# Minibinder swaps against a Bacteroidota 3-hydroxyacyl-ACP dehydratase

Target sequence: MLIENLFNIINKQKIAEGEFLINFNCNSKHIIFEGHFSNKPILPGVTMVQFVRESIEMLYNKKIKLISSKTVKFIHIIDPRIEQNLVLELKINYTDNNVYETRAIIKNDTTTFFQMRGNYAEF

Starting binder: DKKIKEKIFIIISRVADKKAREEGEFDADDFKYDDALEKKAKKLKKKLIKNNEKLSKEEIEEQIKEFIKSNAGSNGKNYFLVAAPLLLLLS

The target is a 3-hydroxyacyl-ACP dehydratase from unclassified Bacteroidota, possibly one domain of it. The site spans target helix residues G45 to R53, the stretch from H30 to P44, strand residues K65 to F74, and the N-terminus. The 91-residue binder lays its first and fourth helices on this surface, while a loop pairs with the strand.

All structures and effects on binding here come from computation, with outcomes judged by an interface score rather than by experiment. Each step makes swaps in the template, meaning the best binder so far.

## R21->F and L81->R

Together, R21->F and L81->R are expected to hurt, and the binder has no reliable pose. In the template, R21 in helix 1 rests on target F37, and L81 in helix 4 grazes target S69. A charge at position 81 may be hard to accommodate, but either swap could be responsible.

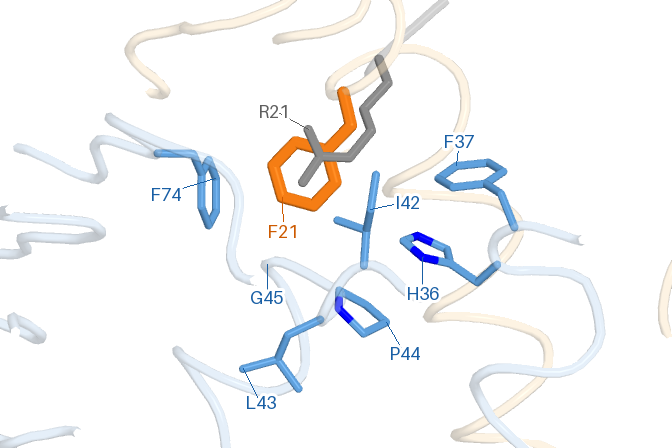
R21->F near target H36, F37 and P44, with the old side chain gray, the new one orange and target residues blue. Only one of the repeated predictions is pictured each time, with dashes for its possible hydrogen bonds; the text follows the consensus of the predictions, so the two can differ.

## R14->L

R14->L is predicted to stabilize the complex and enters the template. This helix 1 arginine hydrogen-bonds to the backbone of target I31, I32 and E34. Leucine gives up those bonds, keeps the packing on target I32 and H36, and adds G35. The patch may suit a compact nonpolar group, which costs less to strip of water than a charged one.

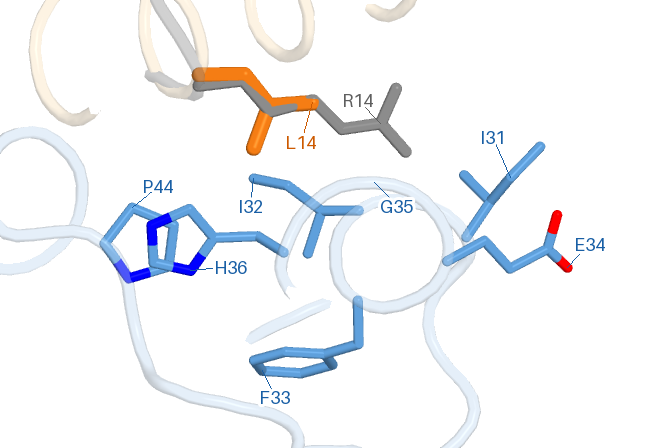
R14->L beside target I32, G35 and H36.

## F26->Y, A28->G and S91->K

Predicted affinity falls sharply with F26->Y, A28->G and S91->K. In the binder loop, Y26 packs on target F74, while G28 keeps its backbone bond to target V72 but loses the packing. At the binder's C-terminus, lysine trades serine's hydrogen bonds to target Q50 and R53 for a salt bridge to E57, and sits near the like-charged R53. Repulsion and a floppier loop could both contribute.

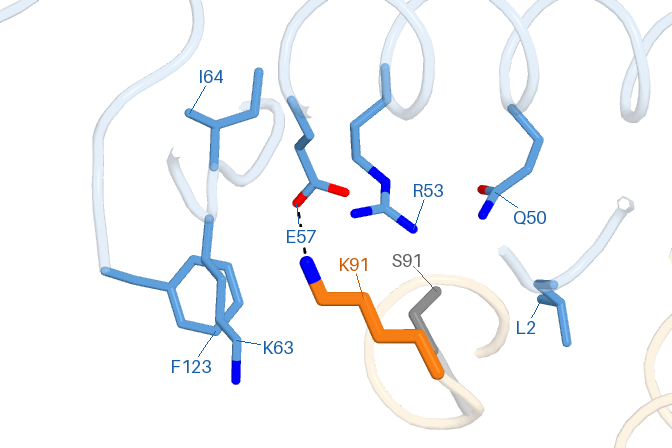
S91->K near target Q50, R53 and E57.

## F80->K

F80->K is predicted to destabilize the complex severely, leaving no dependable pose. The phenylalanine, in a loop just before helix 4, covers target G45, V46 and F74. Lysine probably fails because it removes the ring and brings a charge to a nonpolar patch.

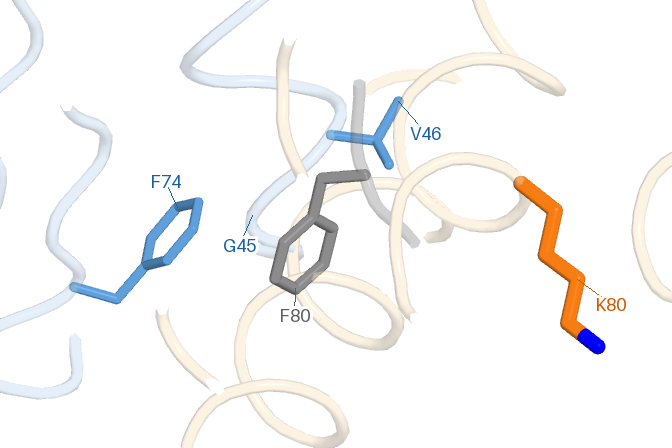
F80->K, laid onto the template's pose, with target G45, V46 and F74.

## S91->V

The S91->V variant is inferior by the score. Serine's hydroxyl bonds to target Q50 and R53, whereas valine only brushes target R53 and K63. These polar surroundings appear to prefer a side chain that can accept a hydrogen bond.

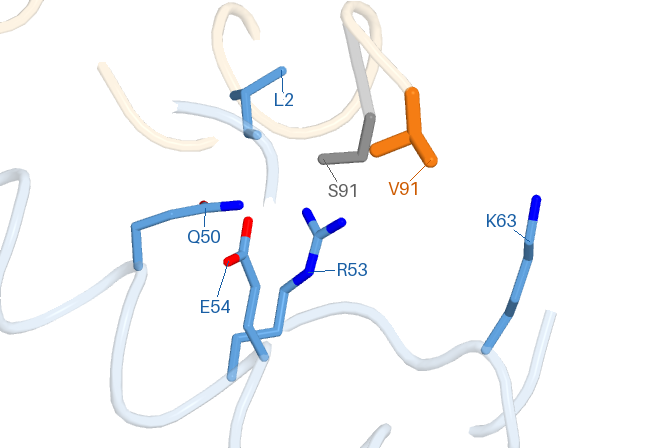
S91->V near target Q50, R53 and K63.

## R21->L, F26->E and L90->I

Combining R21->L, F26->E and L90->I is expected to hurt badly, and the binder cannot be placed with confidence. In the template, R21 packs on target F37, F26 skims target V72 and F74, and L90 in helix 4 meets target L2. A carboxylate beside nonpolar strand residues is one possible cause, though nothing separates the swaps.

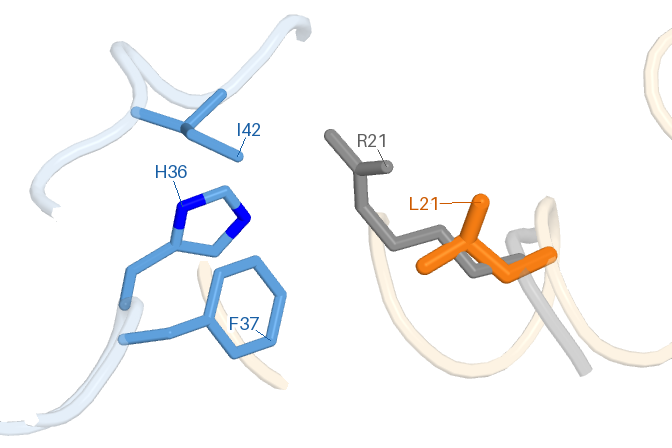
R21->L beside target H36, F37 and I42.

## I10->T and L81->M

With I10->T and L81->M, predicted affinity falls. In helix 1, the smaller, more polar threonine keeps target I32 but loses H30. Methionine packs on target V49 and V72 just as leucine does. Binder S13, D30 and L87 also lose contacts, so the cost may be spread across the interface.

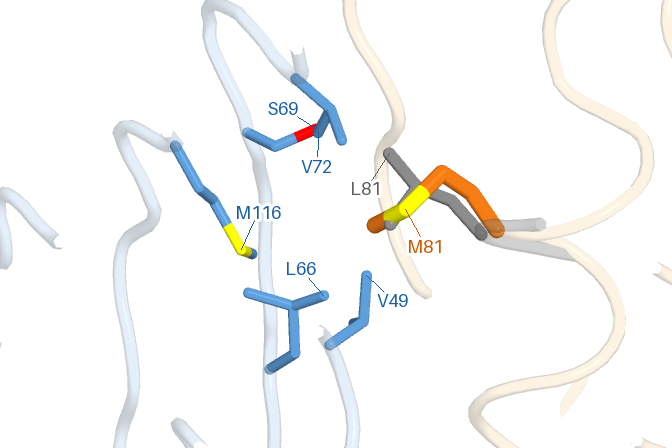
L81->M near target V49, V72 and M116.

## A28->P, F80->M and L90->M

A28->P, F80->M and L90->M give a design far inferior by the score, with no trustworthy pose. A28 pairs its backbone with target V72, and proline, which lacks an amide hydrogen, could disrupt that pairing. The methionines replace the ring on target G45, V46 and F74 and the leucine on target L2, so there are several suspects.

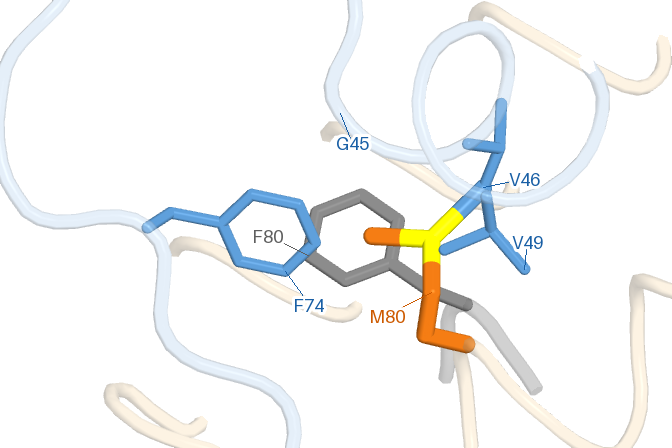
F80->M beside target G45, V46 and F74.

## S13->A, D27->E and L88->Q

Predicted affinity holds about level with S13->A, D27->E and L88->Q, and the template stays. A13 in helix 1 packs on target V46 as serine does. E27 in the loop still touches target K73 but loses the bond to the F74 backbone. In helix 4, Q88 keeps target R53 and K65, leaves F123, and bonds to the L66 backbone. Gains and losses may cancel.

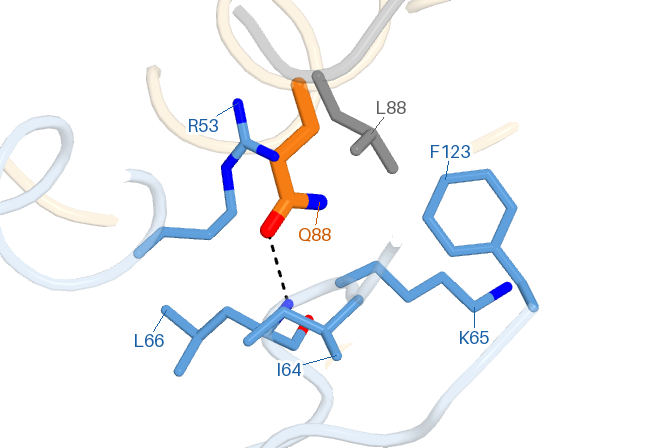
L88->Q near target R53, K65, L66 and F123.

## D27->L, F31->L and L88->A

The set D27->L, F31->L and L88->A is predicted to destabilize the complex greatly, and its pose is uncertain. Leucine cannot make D27's side-chain bond to the target F74 backbone, and alanine is probably too short to replace L88 against target R53, K65 and F123. Binder F31 pairs with target S69 through its backbone, so the effect of losing its ring is unclear.

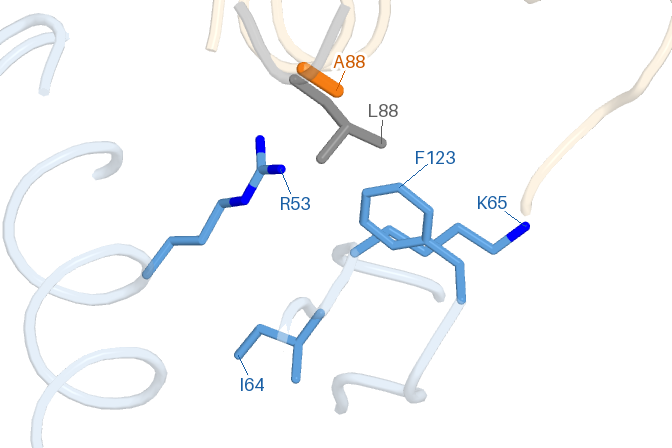
L88->A near target R53, K65 and F123.

## D17->E and F80->W

Pairing D17->E with F80->W is expected to hurt. E17 in helix 1 loses aspartate's hydrogen bond to target H36, but keeps the packing on H36 and P44 and the bond to the G45 backbone. W80 covers the same target residues as phenylalanine, yet binder L81 and L87 lose packing on target V49, L2 and Q50. The larger ring may nudge helix 4 away.

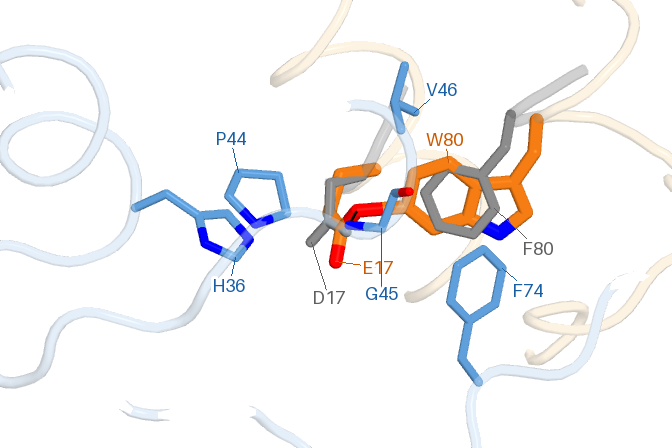
D17->E and F80->W around target H36, P44, G45, V46 and F74.

## Y33->V, S70->E and L87->I

Y33->V, S70->E and L87->I are jointly superior by the score, and all are carried forward. V33 in the loop keeps its backbone pairing and packing with target I67 but lets go of L66. Binder position 70, in helix 3, has no steady target contact before or after. I87 in helix 4 touches target L2, V46 and Q50 more lightly than leucine does. These contacts do not explain the gain.

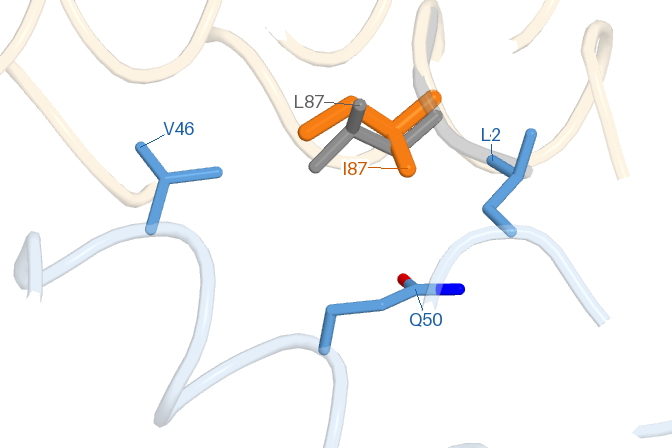
L87->I beside target L2, V46 and Q50.

## D17->E

Predicted affinity rises with D17->E alone, and the template takes it on. Glutamate again drops the hydrogen bond to target H36 while keeping the packing on H36 and P44 and the bond to the G45 backbone. Its extra methylene may let it reach that backbone more comfortably. This points to tryptophan as the problem in the earlier pair, although the template has since changed.

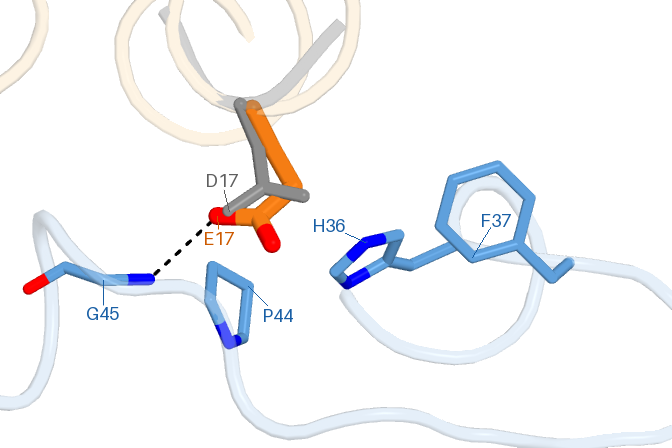
D17->E near target H36, F37, P44 and G45.

## F80->Y and L88->Q

The combination of F80->Y and L88->Q is expected to help, and both join the template. Tyrosine keeps a ring on target G45 and F74, though it loses V46. Glutamine gives up target F123, packs on R53, K65 and L66, and again bonds to the L66 backbone. An amide seems suited to this partly polar edge, but neither swap is tested alone.

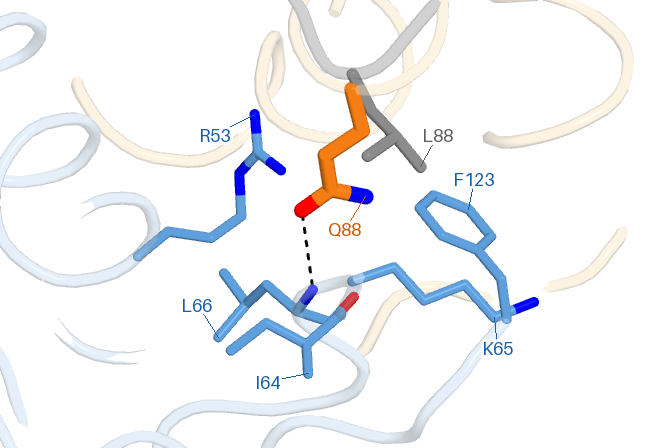
L88->Q among target R53, K65, L66 and F123.

## I10->L and L81->A

I10->L with L81->A makes predicted affinity fall steeply. L10 keeps target I32 but loses I3, and binder F9, S13 and L14 also shed contacts. A81 no longer reaches target V49 and V72. An unfilled nonpolar space and a less snug helix 1 may both matter.

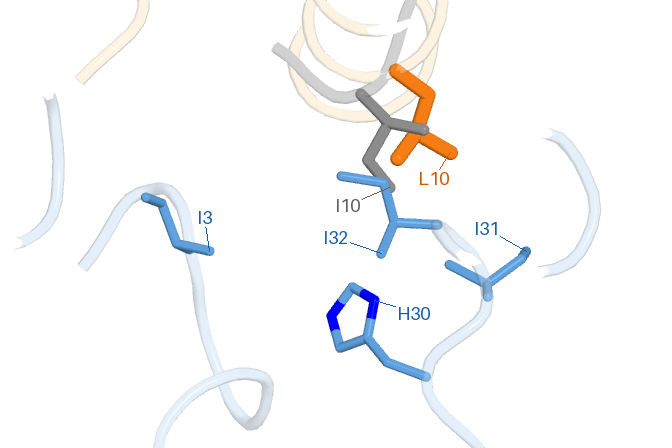
I10->L beside target I3, H30 and I32.

## L81->M

On its own, L81->M is roughly even with the template by the score and is not adopted. Methionine packs on target V49 and V72 as leucine does, suggesting that either nonpolar side chain fills the space. This casts suspicion on I10->T in the earlier pairing, at least in that template.

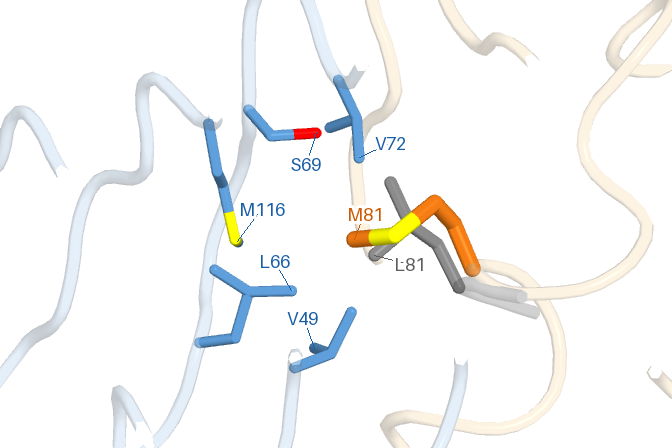
L81->M with target V49, L66, V72 and M116.

## E6->K, L81->M and S91->D

E6->K, L81->M and S91->D are expected to make little difference, so the template is unchanged. In helix 1, K6 swaps packing on target I3 and a bond to the E4 backbone for a salt bridge with E4. M81 keeps target V49 and V72. D91 replaces serine's hydrogen bond to target R53 with salt bridges to R53 and K63, but nearby target E54 and E57 may offset that attraction.

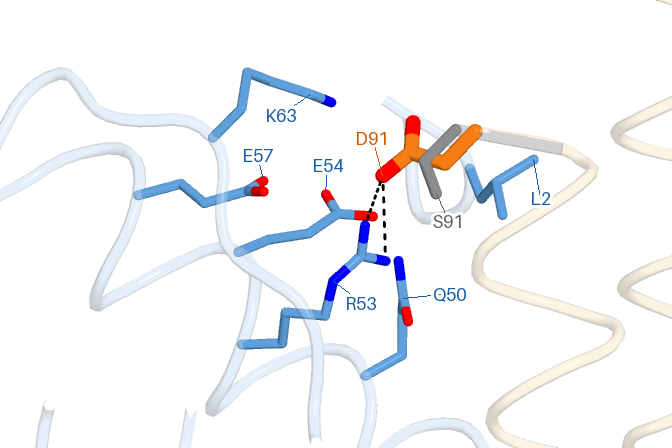
S91->D among target R53, E54, E57 and K63.

## E6->K, I10->T and S91->D

Predicted affinity barely moves with E6->K, I10->T and S91->D, and none is kept. K6 again forms a salt bridge with target E4, and T10 holds target I32 but loses I3. D91 bonds to target Q50 and pairs with R53, still close to E54 and E57. Threonine is therefore either tolerated in this template or compensated by the other swaps.

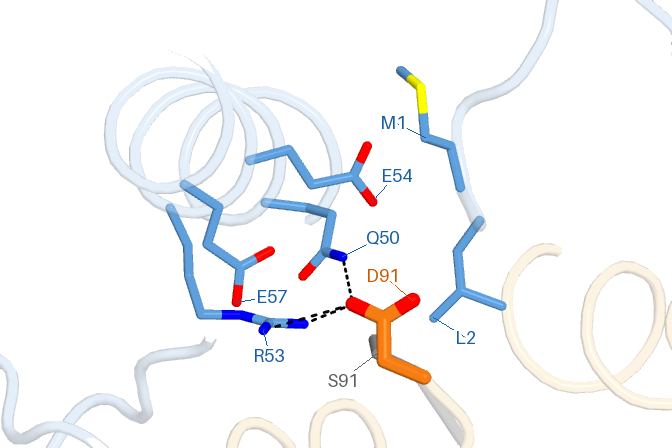
S91->D near target Q50, R53, E54 and E57.

## The resulting binder

The best design carries R14->L, D17->E, Y33->V, S70->E, F80->Y, L87->I and L88->Q. It is far superior to the start by the score, and its predicted interface is confident.

Final sequence: DKKIKEKIFIIISLVAEKKAREEGEFDADDFKVDDALEKKAKKLKKKLIKNNEKLSKEEIEEQIKEFIKENAGSNGKNYYLVAAPLIQLLS

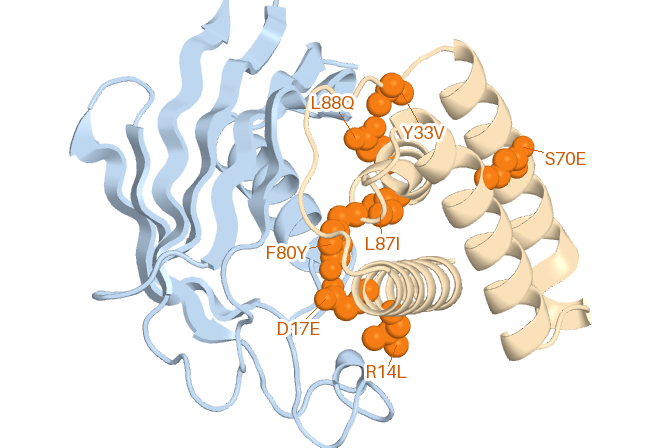
The whole final complex, with the target pale blue, the binder pale orange and side chains that differ from the start as orange spheres.

## What this target wants

Along binder helix 1, the predictions favor leucine over arginine at 14, against target I32 and H36, and glutamate over aspartate at 17, reaching the G45 backbone. F9 and I10 supply nonpolar packing near the target's N-terminus, and R21 rests on target F37. Replacing R21 is expected to hurt in each combination tried, though it is never changed alone.

Binder residues 27 to 33 run along the target strand from I67 to F74, held largely by backbone hydrogen bonds. The predictions favor keeping A28, since glycine and proline there appear only in designs far inferior by the score.

Binder position 80 is predicted to prefer phenylalanine or tyrosine over target G45 and F74. Lysine is strongly disfavored, and methionine and tryptophan are doubtful. Position 81 suits leucine or methionine against target V49 and V72, while alanine and arginine occur only in inferior combinations. At the polar edge around target R53, the predictions favor glutamine or leucine at 88 and a small hydrogen-bond acceptor at 91, such as serine or perhaps aspartate. They argue against valine at 91, and probably lysine too.